The target is a DUF4440 domain-containing protein from Actinomycetota.

Target sequence: MALIDDLLELERGFWASAGTTSYYETHMSDNGLCVFSFGHLDKEGTKAGVESAGPWTHFDFNDIQVHVLDDHAATISYRADADRDGKPYRAMVTSVYSRATGKWQLVVHQQTELAET

Starting nanobody, numbered sequentially: QVQLQESGGGLVQTGGSLRLSCKASGRNFKYYAAAWSRQAPGKQREFVASIYPGGILIYYSGSVKGRFTVSRDNAKETVYLQMNDLKPEDSAVYYCAATAVFFFGRPTDDFQYWGRGTQVTVSS

Here is the predicted structure of the unmutated complex.
Amino acid sequence: MALIDDLLELERGFWASAGTTSYYETHMSDNGLCVFSFGHLDKEGTKAGVESAGPWTHFDFNDIQVHVLDDHAATISYRADADRDGKPYRAMVTSVYSRATGKWQLVVHQQTELAET
Amino acid sequence: QVQLQESGGGLVQTGGSLRLSCKASGRNFKYYAAAWSRQAPGKQREFVASIYPGGILIYYSGSVKGRFTVSRDNAKETVYLQMNDLKPEDSAVYYCAATAVFFFGRPTDDFQYWGRGTQVTVSS
Repeated sequence: MALIDDLLELERGFWASAGTTSYYETHMSDNGLCVFSFGHLDKEGTKAGVESAGPWTHFDFNDIQVHVLDDHAATISYRADADRDGKPYRAMVTSVYSRATGKWQLVVHQQTELAET
Repeated sequence: QVQLQESGGGLVQTGGSLRLSCKASGRNFKYYAAAWSRQAPGKQREFVASIYPGGILIYYSGSVKGRFTVSRDNAKETVYLQMNDLKPEDSAVYYCAATAVFFFGRPTDDFQYWGRGTQVTVSS
């Protein structure tokens, strides 16, 4: 199976895990970061946010690109098109993954919400 | 889960000042966005001010900009609203609100946790 399929499966797992932290315990690096316009949150701050999240009604990924950096590092970028209770959300997404620990784990995640329309 | 308790409301003359406090209980409040809203009798609740984690990103409604200042002290798990140059139109119940910030999704709606409110009354 191609690396793109592995990383997409991991990304879908993160998007599907709203409201629970168990997926993050396994698949986010202990020194991982999520980046926002106000700054960044570490793994503990990230998990605090997930506990309050509600599930998506639907989400889909488009325009997917993967860049292999080396044997242990890759990035994945895509446009997310999602919906929660009829409220649309669209963003450009970049995630950085490492398998220095022996399995792919999220190290950096950033979303840039698409403006209006 | 986060519980919020407002204090500092009361009666004040036009042109006066008050400082509201919102004490949070629960883990990880420093990772939450916080806000103040207000509701006067017979009116819809309206946004007053918000402050994001880190204390740098701050928003005000147009009706209070320049008169009110929101701030936070994460060590005390407290958010403040300094209200200066108060007007009769500022009379309302003031509510503190908080929500976690999400990165694989948005909150389900506006702010997820709300206090019981504190009354501010500005006499003419």

All structures and binding effects here are computed from a model of the interface, not measured.

## Round 1

The starting nanobody, our reference, has no reliable pose to read contacts from. What does A100->H in its CDR3 do?

Result: The change is expected to hurt. The pose stays uncertain, so contacts offer no explanation.

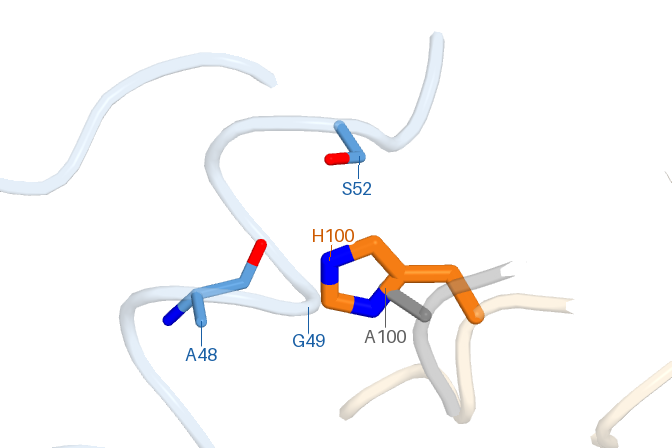
A100->H near target A48, G49 and S52, with the old side chain gray, the new orange and the target blue. Throughout, dashed lines are the polar contacts of just the one model drawn; the text counts only contacts that most of the models share.

## Round 2

What about Y31->S in CDR1, P53->W and L57->W in CDR2, and G105->F in CDR3?

Result: The set ranks lower. The added aromatic bulk brings no settled pose.

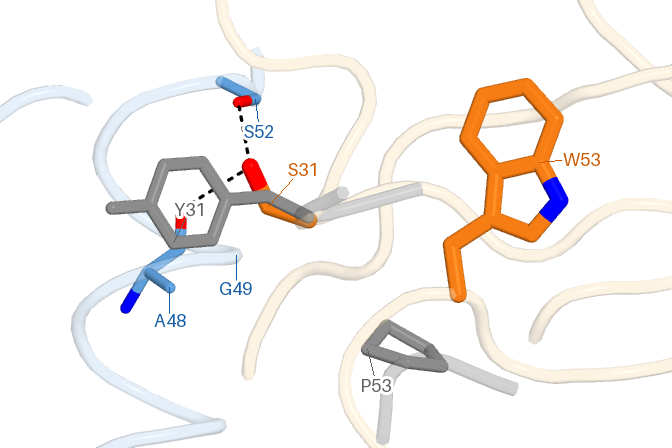
Y31->S and P53->W near target A48, G49 and S52.

## Round 3

Does moving a hydroxyl within CDR3, through F103->Y and Y113->F, matter?

Result: The predicted effect is about neutral. Placement remains unclear, and neither change is kept.

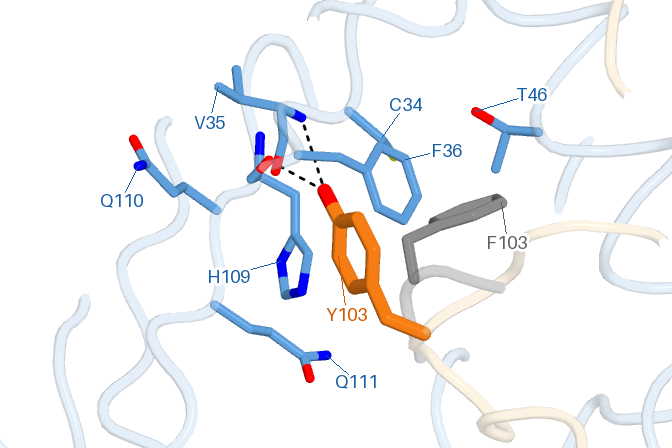
F103->Y with target residues including F36 and T46.

## Round 4

What if two tyrosines go, with Y32->L in CDR1 and Y52->E in CDR2?

Result: This is computed to be unfavorable, again without a trustworthy pose.

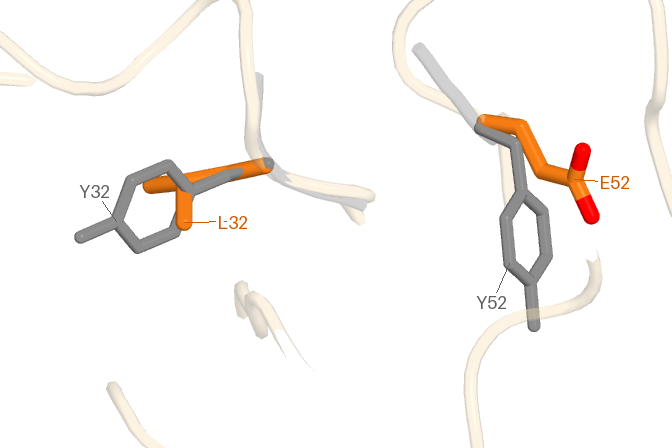
Y52->E and Y32->L, with no target residue nearby.

## Round 5

How does Y32->F fare alongside A100->S, V101->P and P107->D in CDR3?

Result: The modelled interaction gets stronger, and this becomes the reference. A defined pose appears, with binder F32 against target S52 and binder P101 against target F38. Binder S100 hydrogen-bonds to the target's G49 backbone and touches its S52 and A53, while binder D107 has no stable partner. A small hydroxyl may suit this exposed helix backbone, and proline may stiffen the loop, but no change can be credited alone.

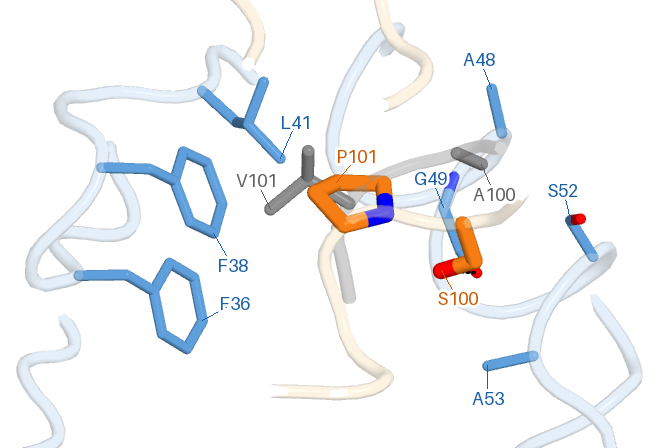
V101->P and A100->S near target F38, G49, S52 and A53.

## Round 6

Binder F102 nestles among target F36, F38, L41, G49 and V50, its backbone hydrogen-bonded to R84. Binder F104 touches target F36 and Y89. Do F102->H and F104->W suit them?

Result: The predicted effect is strongly negative, and the pose becomes unreliable. Histidine may be too polar for this hydrophobic patch, or tryptophan too large.

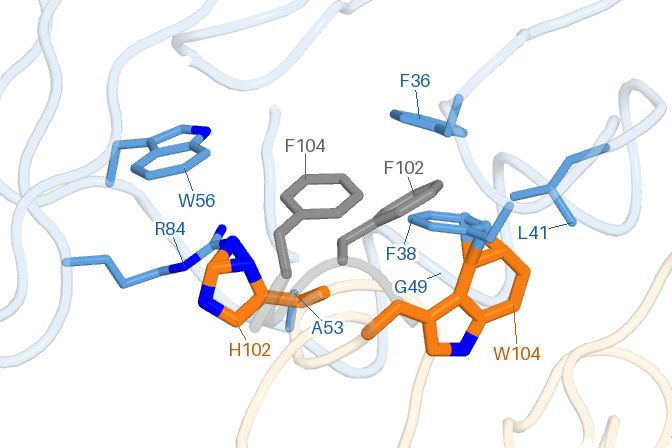
F102->H and F104->W near target F36, F38, L41 and R84.

## Round 7

Binder L57 rests on target F38, and binder S100 bonds to the target's G49 backbone. What follows from L57->Y and S100->T?

Result: The pair ranks lower, with no dependable pose. Threonine keeps the hydroxyl, but its methyl could crowd the helix, as tyrosine could crowd target F38.

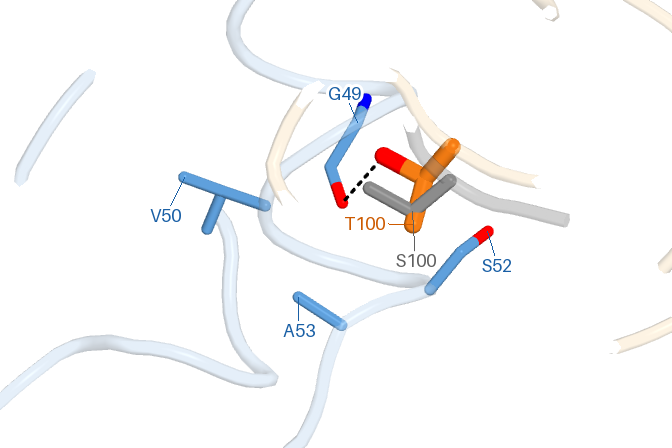
S100->T beside target G49, V50, S52 and A53.

## Round 8

Binder L57 still meets target F38, while binder F103 lies against target A53 and R84. What about L57->V with F103->L?

Result: These changes are expected to help, and both are carried forward. Each keeps its partners, and binder F102 now reaches target A53. Smaller hydrophobic side chains may let the loops settle closer.

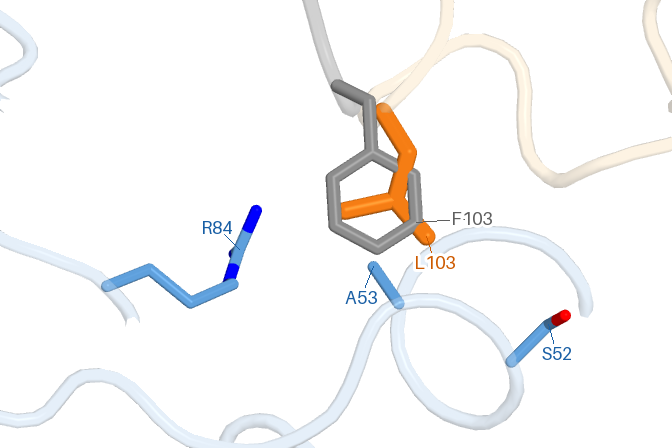
F103->L beside target S52, A53 and R84.

## Round 9

Binder Y31 hydrogen-bonds to target D42 and touches E44, G45 and A48. Binder D110 forms a salt bridge with target K87. How do Y31->K and D110->F fare?

Result: The modelled interaction gets much weaker, and the pose is no longer clear. Lysine might seem suited to acidic neighbors, but it lacks tyrosine's flat packing surface, and phenylalanine cannot form the salt bridge. Either loss could be responsible.

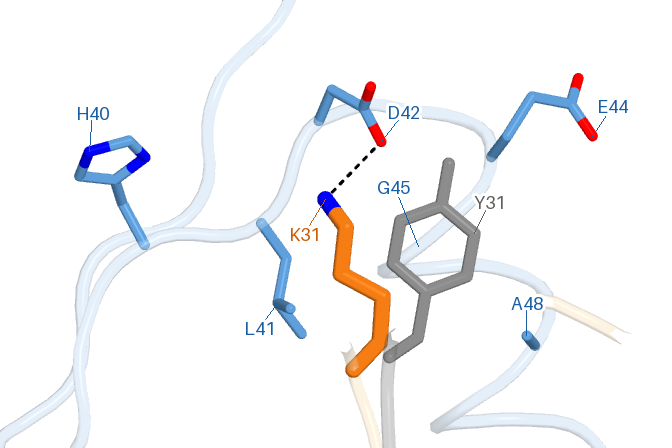
Y31->K near target D42, E44, G45 and A48.

## Round 10

Binder Y52 leans on target F38. What happens when Y52->G removes its side chain?

Result: The change is computed to be favorable and joins the reference. Binder G52 makes no lasting contact, but binder F104 now meets target F38 and binder P101 reaches target G49. Binder S100 and L103 lose packing against target G49 and R84, respectively. Removing the ring probably gives CDR3 room around target F38.

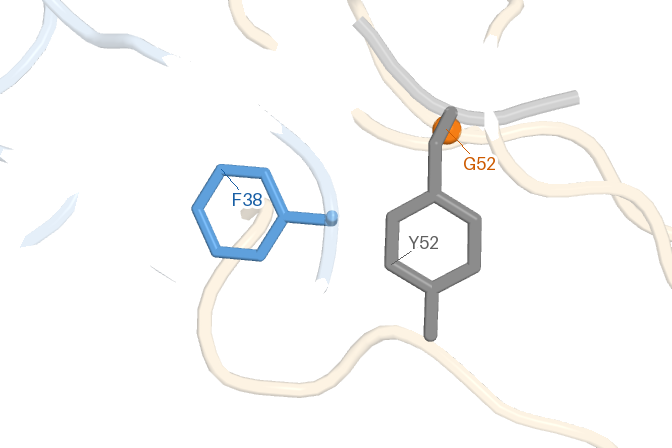
Y52->G beside target F38.

## Round 11

Binder N28 in CDR1 touches target A48. Does the more hydrophobic N28->I make a difference?

Result: The design ranks about level, so the reference stays. Binder I28 and F32 both touch target A48, while target E44 gains a salt bridge from binder R27 and a hydrogen bond from binder Y31. Extra contacts do not guarantee a predicted gain.

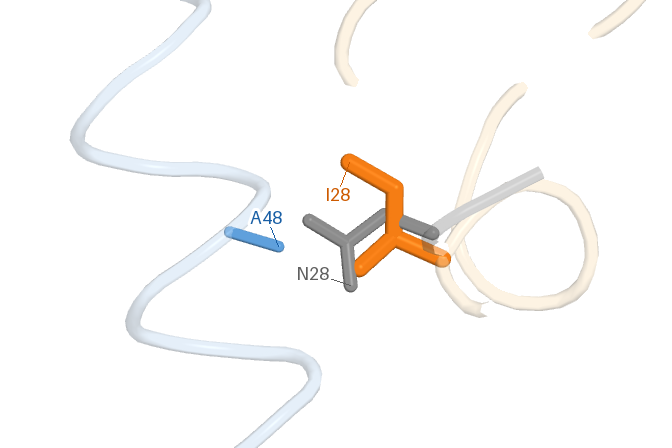
N28->I beside target A48.

## Round 12

Binder T108 in CDR3 has no persistent target contact. Does T108->N matter?

Result: The predicted effect is negative. Asparagine finds no partner either, so contacts leave this unexplained.

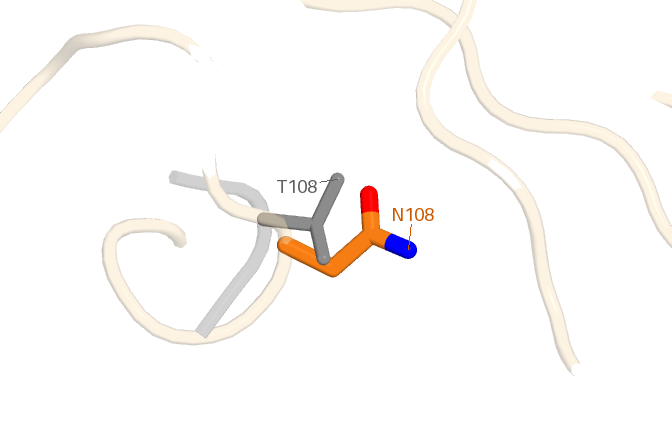
T108->N, with no target residue nearby.

## Round 13

Binder Y31 engages target D42, E44 and G45, and binder S100 meets target G49, S52 and A53. What if Y31->K and S100->T are combined?

Result: The design ranks far lower and has no secure pose. Both changes have now lost in two pairings, suggesting that the ring and the small serine matter, though neither is tested alone.

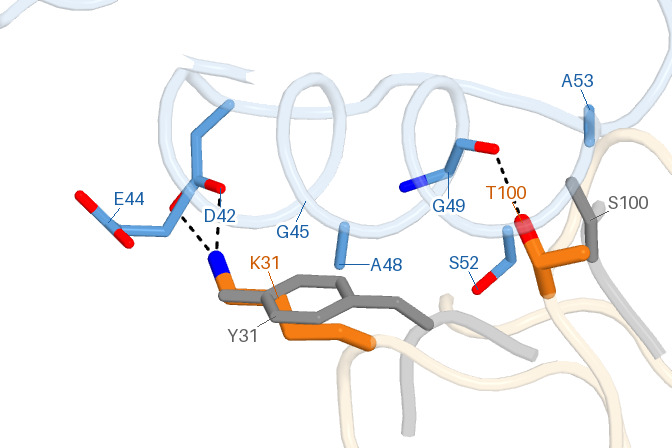
Y31->K and S100->T near target D42, E44, G49 and S52.

## Round 14

Binder F104 contacts target F38, and binder D110 pairs with target K87. What do F104->V and D110->E do?

Result: They are expected to hurt considerably. Binder E110 keeps the salt bridge, but V104 loses hold of the target, and binder Y31 loses its hydrogen bond to target D42. Valine may be too short, or the longer acid may shift the loop.

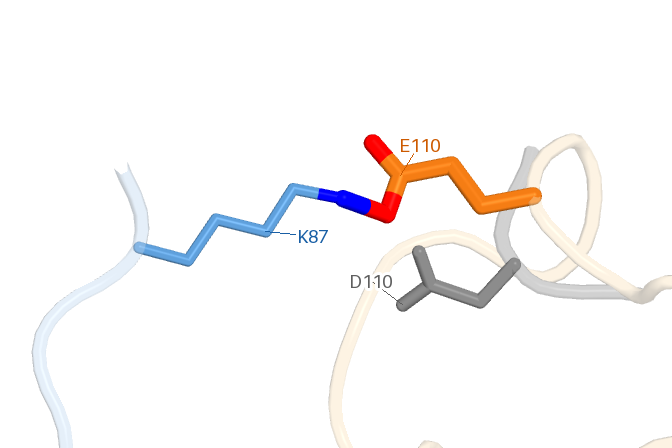
D110->E beside target K87.

## Round 15

Binder F32 covers target S52, and binder P101 sits against target F38 and G49. What comes of F32->S with P101->K?

Result: This is computed to be highly unfavorable, leaving the pose in doubt. Likely causes are the lost ring and a flexible, charged side chain in a nonpolar spot.

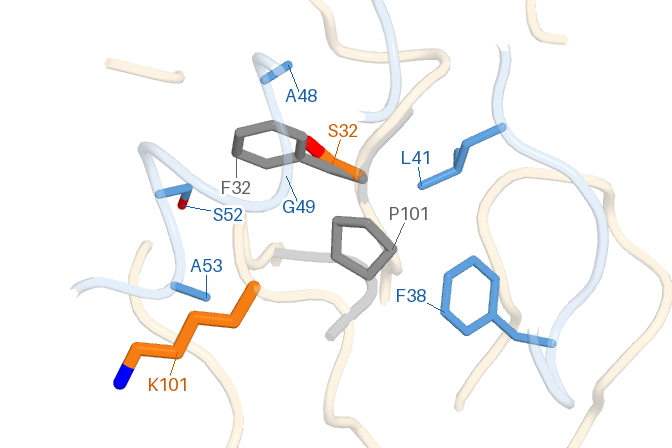
P101->K and F32->S near target F38, G49 and S52.

## Round 16

Binder N28 touches target A48, while binder F111 in CDR3 has no regular partner. What does N28->I do together with F111->Y?

Result: The pair ranks higher and becomes the reference. Binder I28 and F32 touch target A48, and binder Y31 adds packing against target L41 and a hydrogen bond to E44. Since N28->I alone was neutral, F111->Y appears to contribute, alone or in combination. Binder Y111 makes no stable target contact, so its effect may be indirect.

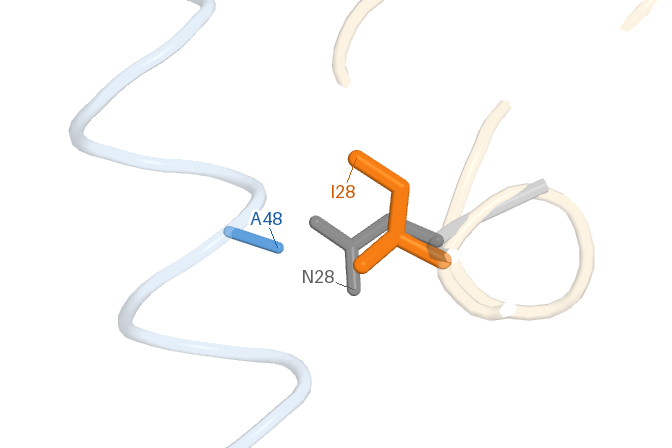
N28->I next to target A48.

## Round 17

Binder P101 meets target F38 and G49, and binder F102 spans target F36, F38, L41, G49, V50 and A53. Can P101->W with F102->S move the aromatic ring one position over?

Result: The modelled interaction gets far weaker, with no convincing pose. Serine probably leaves the hydrophobic patch unfilled, and tryptophan may not fit where proline does.

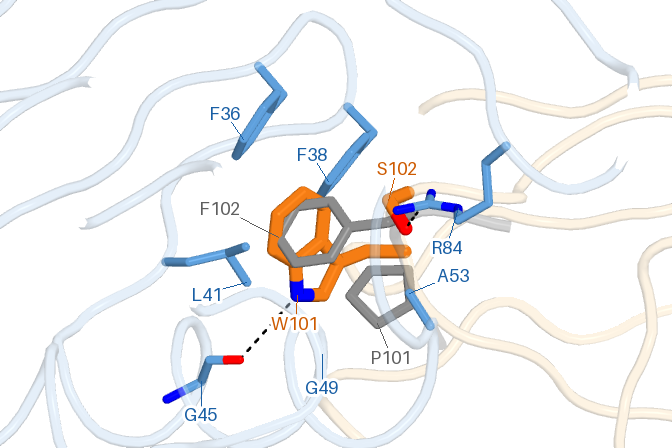
F102->S and P101->W near target F36, F38, L41 and G49.

## Round 18

Binder I28 touches target A48, and binder P53 touches target F38. What about trimming both, with I28->V and P53->A?

Result: The predicted effect is negative, so neither is kept. Binder V28 still reaches target A48, but the new alanine loses target F38, and binder S100 packs less against target G49. Proline may supply both contact and CDR2 shape, though the pair is not separated.

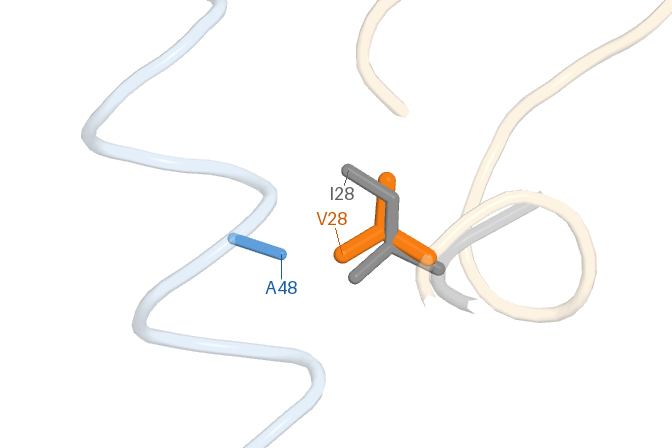
I28->V beside target A48.

## What this target wants

The best design comes from round 16 and ranks far above the start, with a confidently modelled interface. It carries N28->I, Y32->F, Y52->G, L57->V, A100->S, V101->P, F103->L, P107->D and F111->Y.

Final sequence: QVQLQESGGGLVQTGGSLRLSCKASGRIFKYFAAAWSRQAPGKQREFVASIGPGGIVIYYSGSVKGRFTVSRDNAKETVYLQMNDLKPEDSAVYYCAATSPFLFGRDTDDYQYWGRGTQVTVSS

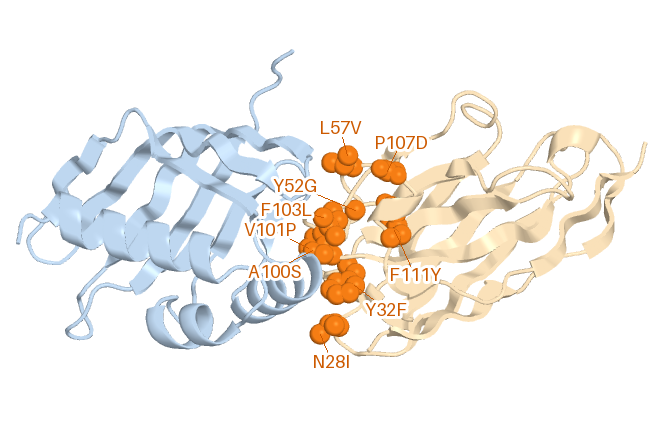
The final complex, with the target pale blue, the binder pale orange and changed side chains as orange spheres.

The predictions favor a hydrophobic center. Binder F102 fills the patch around target F36, F38, L41 and V50, while binder P53, V57, P101 and F104 surround target F38, with glycine at binder position 52 apparently leaving room.

Along the target's helix, they favor a small binder S100 bonding to the G49 backbone, and nonpolar binder I28, F32 and L103 covering target A48, S52 and A53. Polar contacts line the rim: binder Y31 with target D42 and E44, binder R27 with target E44, binder Q112 with target S52, and binder D107 and D110 with target K87.

The predictions disfavor designs with polar replacements for binder F102, bulk at binder positions 100 and 101, or lost rings at 31, 32 and 104, although these lessons all come from combined changes.